The target was a bacterial DUF5071 domain-containing protein.

Target sequence: MTDIHDLVPKNKFDSSNIERLKHLTDNEIEPILPSLLEWIQDCNWPVAGDILPVLALHQSALVPLIHRVLSPHEKEDIWKYWIITCLAPLFSDESINCILSDIQRIAKSPTQGELREEVHEAAVTFLQNRLSKTSR

Starting minibinder sequence: SEKEIIKKQIKELKHYVQDVYGELTKKEVFEALREKNPNFVEDLEEIDKLMQEVRKLRKIEDLEKAKEKYKEISKLLQKVIEEALKN

Co-folded model of the target and the binder:
Amino acid sequence: MTDIHDLVPKNKFDSSNIERLKHLTDNEIEPILPSLLEWIQDCNWPVAGDILPVLALHQSALVPLIHRVLSPHEKEDIWKYWIITCLAPLFSDESINCILSDIQRIAKSPTQGELREEVHEAAVTFLQNRLSKTSR
Amino acid sequence: SEKEIIKKQIKELKHYVQDVYGELTKKEVFEALREKNPNFVEDLEEIDKLMQEVRKLRKIEDLEKAKEKYKEISKLLQKVIEEALKN
Repeated sequence: MTDIHDLVPKNKFDSSNIERLKHLTDNEIEPILPSLLEWIQDCNWPVAGDILPVLALHQSALVPLIHRVLSPHEKEDIWKYWIITCLAPLFSDESINCILSDIQRIAKSPTQGELREEVHEAAVTFLQNRLSKTSR
Repeated sequence: SEKEIIKKQIKELKHYVQDVYGELTKKEVFEALREKNPNFVEDLEEIDKLMQEVRKLRKIEDLEKAKEKYKEISKLLQKVIEEALKN
């Protein structure tokens, strides 16, 4: 019997369980989604490229976690940067609509850390690109 | 100002380092270099450690040390690239 938590990567280079992760249902993966989301705190880590598609398969379950990370209370601002630039582009419009207010807040009222880590720039670019696609 | 000039230099170095590191960690590149170069993973771990250190230096606004650290990272990236090109 495999504990679901054993499927979480052990380090930045551990892609050994990716095929098993891809086949989990929403109910099965939900307990480890917070831990998997932590592995995209730098999307240049080799494991992150493998984790991103897994997270995208479960984007509805991720929305509450993403709300928390994109809040001004989250101090790991670089994590916000990678969520906006690498994870969010994989989401459906429905999921983006759920987190849109978080991105808009960063674009309008960034914290100092969000400015320093270019999260504000990422939010502005994201919103500009979205407006271009939905042209008036 | 002199402070704004160094901040701009640091931003440019940050983008360079992130771009080059990101090319080396793309799946096909990473897997190929991991097999060919025995020090590749260890070198990437050192680079990642230094990138974490420079983020702390930038946060406390020790801009001269942050710039110096980015140059150290650039030298390590050059070493990794040179090793990759030998084969």

All structures and binding effects described here were inferred by computation rather than observed in experiments.

## Design 1: Q18R

Q18R, in helix 1 of the binder, was predicted to be helpful, and this design became the incumbent. The glutamine had made only a hydrogen bond from its backbone to target N44. Arginine kept that bond, added another to target Y81 and packed against target W82. Its long side chain and flat, hydrogen-donating tip probably suited this aromatic pair, which glutamine had not engaged.

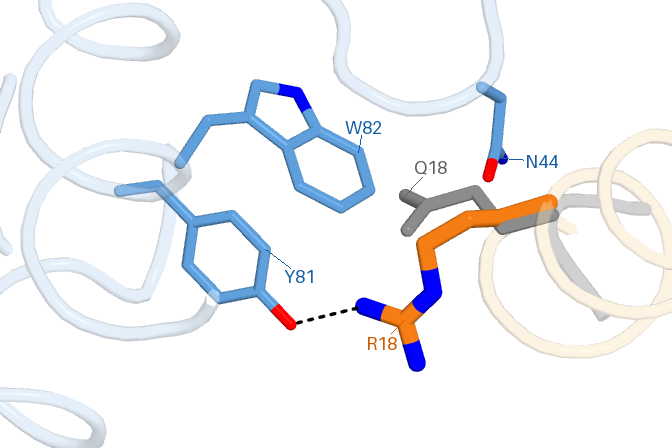
Q18R beside target N44, Y81 and W82, with the old side chain in gray, the new one in orange and target residues in blue. Each close-up shows one of several predicted models, with close polar atoms joined by dashes; the text goes by what most predictions agree on, which may be fewer bonds.

## Design 2: H15Y

H15Y, also in helix 1, scored far below the incumbent. Tyrosine hydrogen-bonded to target E118 and packed against it, just as histidine had, and binder K11 even gained a salt bridge to that glutamate. The contacts did not explain the decline.

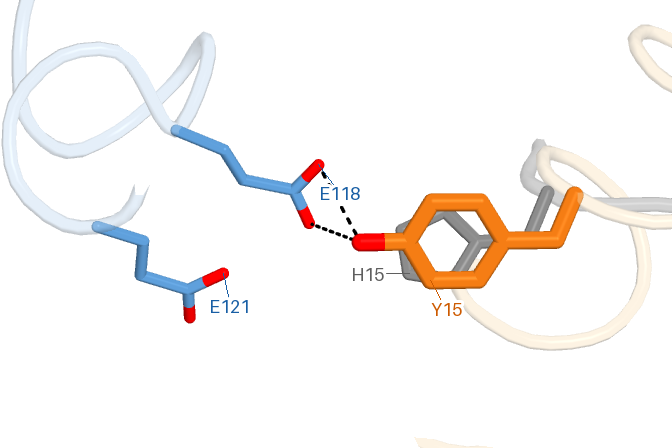
H15Y with target E118 and E121.

## Design 3: R18F and Q52F

Pairing R18F with Q52F in helix 3 was computed to be strongly unfavorable. F18 kept the backbone bond to target N44 and lay against target I78 and W82, but its ring could not hydrogen-bond to target Y81. Binder Q52 had only grazed target K12, and F52 found no lasting partner. Either mutation could have been responsible.

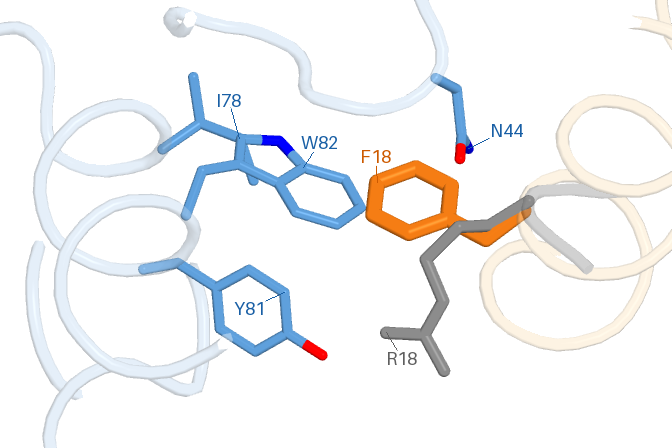
R18F among target N44, I78, Y81 and W82.

## Design 4: R18Y

With R18Y alone, the modelled interface deteriorated. Tyrosine still rested on target W82, but the hydrogen bonds to target Y81 and N44 both disappeared. Although it carried a hydroxyl, its rigid ring apparently could not position that group as arginine's flexible chain had positioned its tip.

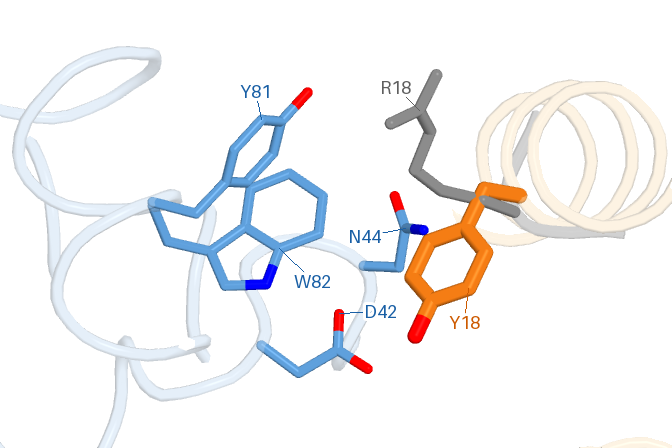
R18Y near target D42, N44, Y81 and W82.

## Design 5: R18L

R18L was predicted to diminish binding sharply. Leucine retained only the backbone bond to target N44, probably being too short and nonpolar to serve target Y81 and W82 as arginine had. Elsewhere, binder K11 came to touch target E118, while binder K59 left target R116. R18 stayed in place in the incumbent.

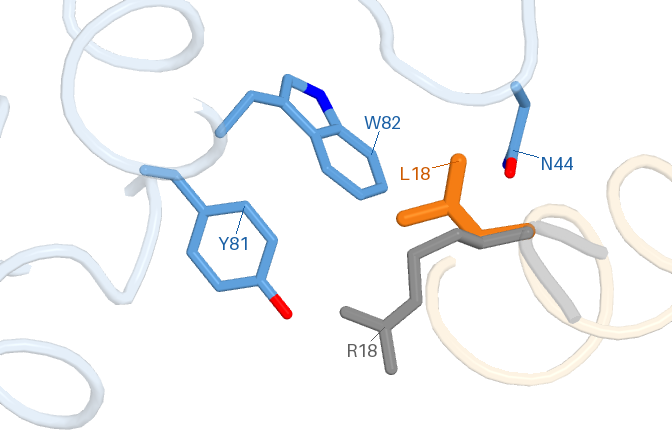
R18L with target N44, Y81 and W82.

## Design 6: E45M and R58F

Two helix 3 mutations, E45M and R58F, together scored well below the incumbent. Methionine packed against target F13 as glutamate had. Binder R58 had formed a salt bridge with target E117 and a hydrogen bond to the backbone of target R116, whereas phenylalanine merely leaned on R116. Binder R55 also lost touch with target I78. The missing polar bonds were a plausible cause, although neither mutation was tested separately.

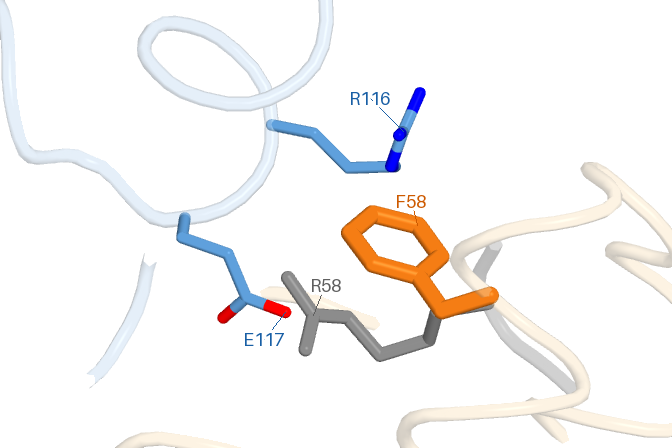
R58F beside target R116 and E117.

## Design 7: H15K

H15K was predicted to be very harmful. A lysine might have seemed a natural partner for target E118, yet it made no steady contact, giving up histidine's hydrogen bond and packing. Binder R18 picked up a salt bridge to that glutamate, while binder R55 slipped off target I78. Taken with H15Y, this suggested that histidine's compact polar ring fitted in a way that neither a larger ring nor a flexible cation reproduced.

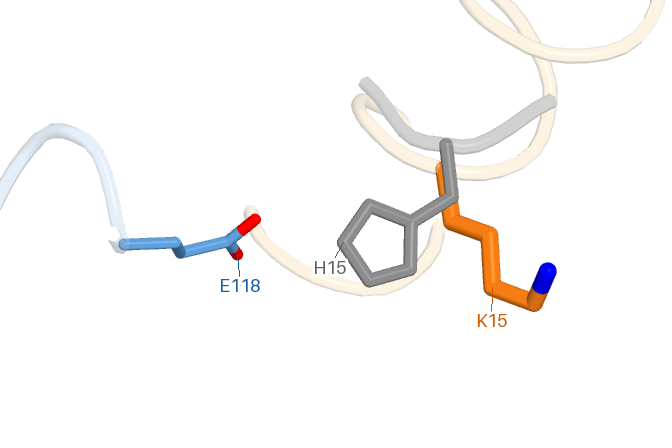
H15K next to target E118.

## Design 8: R55L

The helix 3 mutation R55L was computed to be unfavorable. In the incumbent, this arginine formed a salt bridge with target E76 and packed against target I78 and E117. Leucine preserved only the I78 contact. The site appeared to reward a side chain that offered both a hydrocarbon stem for the isoleucine and a positive tip for the acidic surroundings.

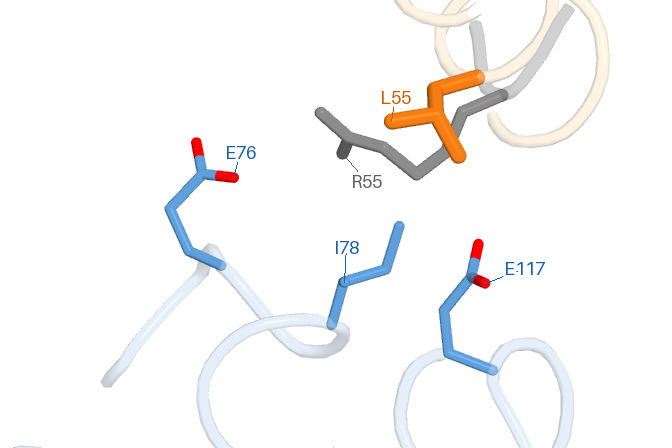
R55L among target E76, I78 and E117.

## Design 9: K11S and R55M

Combining K11S in helix 1 with R55M was predicted to weaken binding greatly. The mutations removed the positive charges that had paired with target E121 and E76, respectively. The binder could no longer be placed reliably on the target, so the new contacts were unknown. Losing two salt bridges at once may have been too costly.

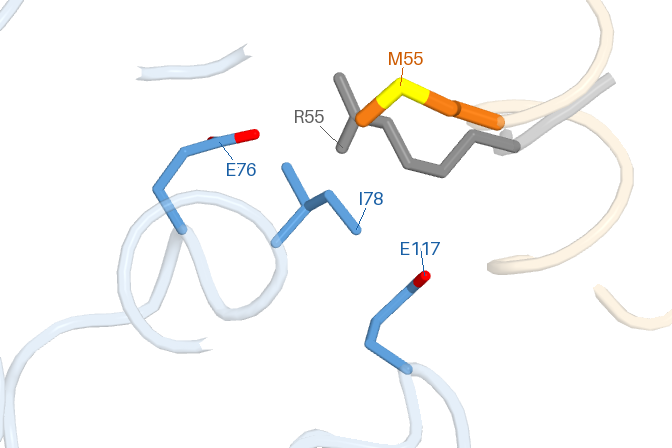
R55M with target E76, I78 and E117.

## Design 10: R18W and R58K

R18W with R58K scored far below the incumbent. No trustworthy binding arrangement emerged. Tryptophan replaced the arginine that engaged target Y81 and W82, and lysine replaced the one that held target R116 and E117. Lysine conserved the charge, though with fewer hydrogen-bond donors, but the effects of the two mutations could not be separated.

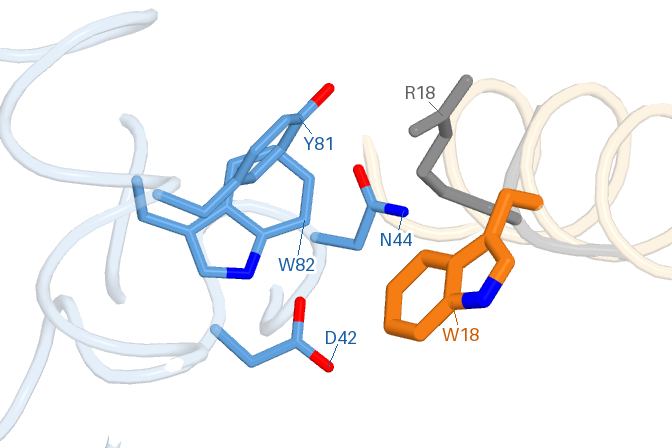
R18W, with the variant laid onto the earlier design's pose, near target D42, N44, Y81 and W82.

## Design 11: R18K and D48F

The modelled interface deteriorated markedly with R18K and D48F. K18 hydrogen-bonded to target Y81 and packed against it, but lost target W82 and N44. In helix 3, binder D48 had made a salt bridge with target K12 and a hydrogen bond to target W45, while sitting close to the like charge of target D42. Phenylalanine packed against all three, removing the likely repulsion along with both polar bonds. With two sites altered, this did not rule out a ring at position 48.

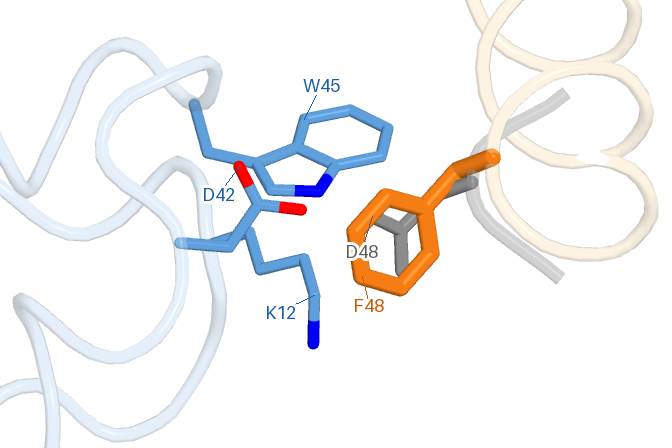
D48F among target K12, D42 and W45.

## Design 12: K14Q and E45R

K14Q in helix 1, together with E45R, was computed to be highly unfavorable. Binder K14 had bridged target E117 and E118, and binder E45 had rested on target F13. Neutralizing the lysine may have mattered, but the predicted complex was too uncertain to show what either replacement did.

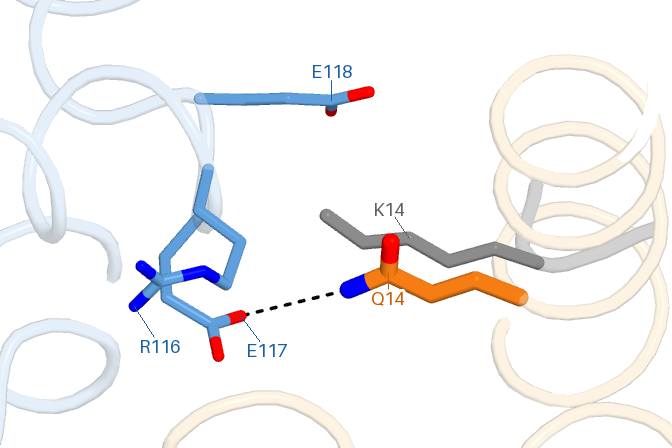
K14Q near target R116, E117 and E118.

## Design 13: K14A

K14A by itself was predicted to diminish binding severely. Alanine made no stable contact, so the salt bridges to target E117 and E118 vanished, and binder R58 lost its own bridge to E117. The lysine thus seemed to support a network of charge pairs that linked both helices to this acidic patch.

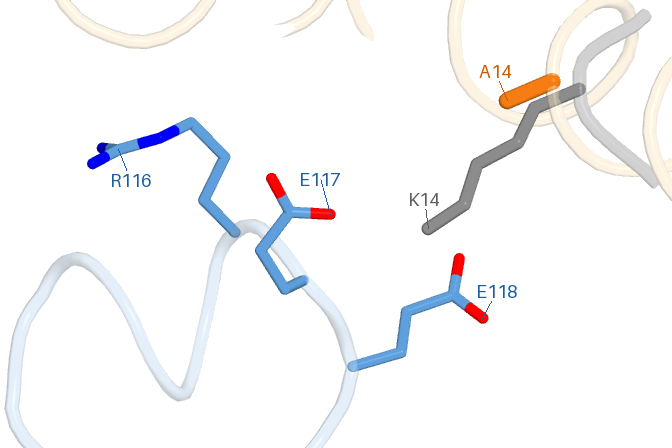
K14A with target R116, E117 and E118.

## Design 14: Y21L and D48Y

Y21L in helix 1, together with D48Y, was predicted to boost binding substantially, and both mutations passed into the new incumbent. L21 packed against target N44, as tyrosine had. Y48 gave up aspartate's bonds to target K12 and W45, but packed against target K12, F13, N44, W45 and P46 and hydrogen-bonded to the N44 backbone. Binder T25 also gained packing on target N44, and binder L44 on target F13.

The pair probably succeeded by fitting more closely around these target loops while removing a negative charge near target D42. This comparison alone could not divide the credit.

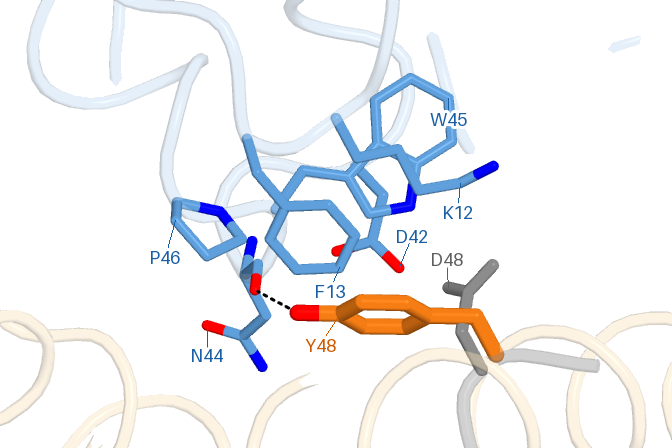
D48Y among target K12, F13, D42, N44, W45 and P46.

## Design 15: K59Q

K59Q, in helix 3, was predicted to be harmless, scoring about level with the incumbent, which was retained. Glutamine packed against target R116 just as lysine had, suggesting that this contact did not need a positive charge.

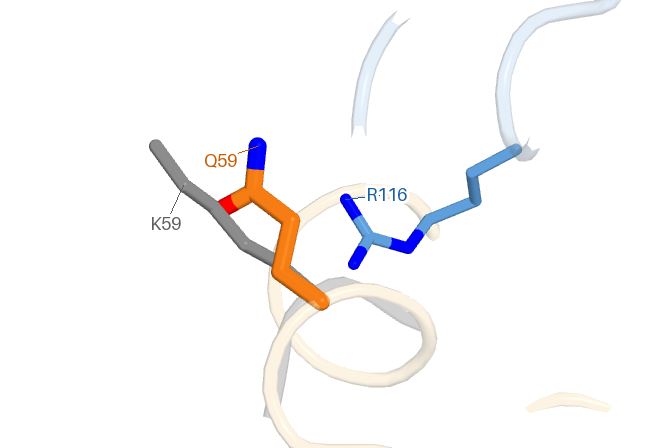
K59Q beside target R116.

## Design 16: E45F and R58E

E45F combined with R58E scored below the incumbent. F45 failed to maintain glutamate's contact with target F13. E58 only brushed target R116, forfeiting the hydrogen bond to its backbone and the salt bridge to target E117. Target E118 also exchanged binder K14 for binder R18 as its partner. Reversing a charge beside an acidic patch was a plausible liability, though both mutations removed contacts.

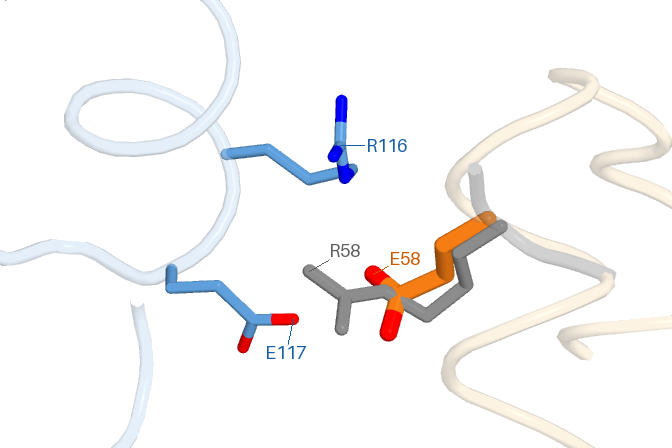
R58E with target R116 and E117.

## Design 17: L21Y

Restoring the original tyrosine with L21Y was computed to be unfavorable, so L21 was kept. Both residues packed against target N44, and the differences lay elsewhere. Binder T25 lost its packing on target N44, and binder L44 on target F13. Binder Y48 left target K12 and formed hydrogen bonds to target D42 and W45. Leucine therefore contributed when Y48 was present, perhaps because its smaller size let its neighbors settle against the target.

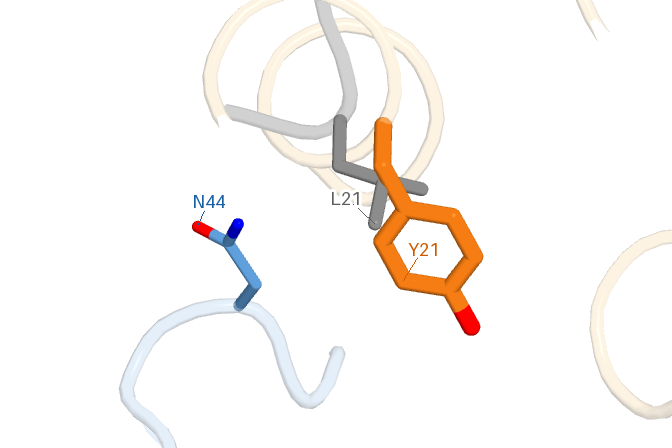
L21Y next to target N44.

## What the target wants

Design 14, carrying Q18R, Y21L and D48Y, was the best overall. It scored far above the starting design, and its interface was predicted with confidence.

Final sequence: SEKEIIKKQIKELKHYVRDVLGELTKKEVFEALREKNPNFVEDLEEIYKLMQEVRKLRKIEDLEKAKEKYKEISKLLQKVIEEALKN

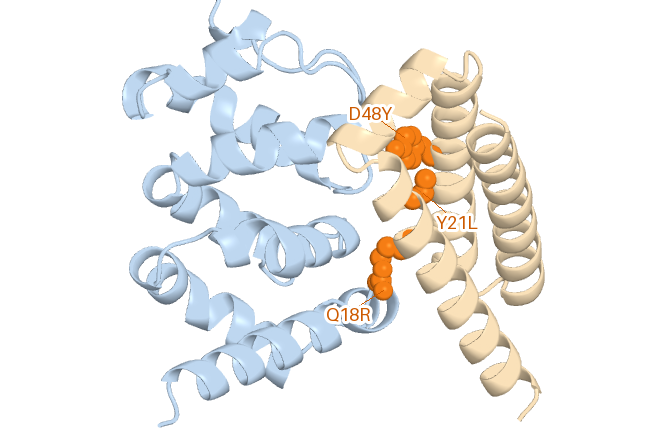
The final complex, with the target in pale blue, the binder in pale orange and side chains that differ from the start as orange spheres.

The predictions favored positive side chains facing the target's glutamates: binder K14 at E117 and E118, and binder R55 at E76. Binder R58 at E117 and K11 at E121 fitted the same pattern, though they were changed only alongside other positions. Binder position 15 preferred histidine to tyrosine or lysine, and position 18 preferred arginine, which both hydrogen-bonded to and packed against the target's Y81 and W82 patch.

Around target F13, N44, W45 and P46, the predictions favored close packing, with tyrosine at binder position 48 accompanied by leucine at 21. Binder T25, F30, V41, L44 and E45 completed that surface, while position 59 tolerated glutamine. The changes to avoid were removing positive charges from the acidic patches, exchanging R18 for an aromatic or short nonpolar residue, and putting a bulky ring at position 21 alongside Y48.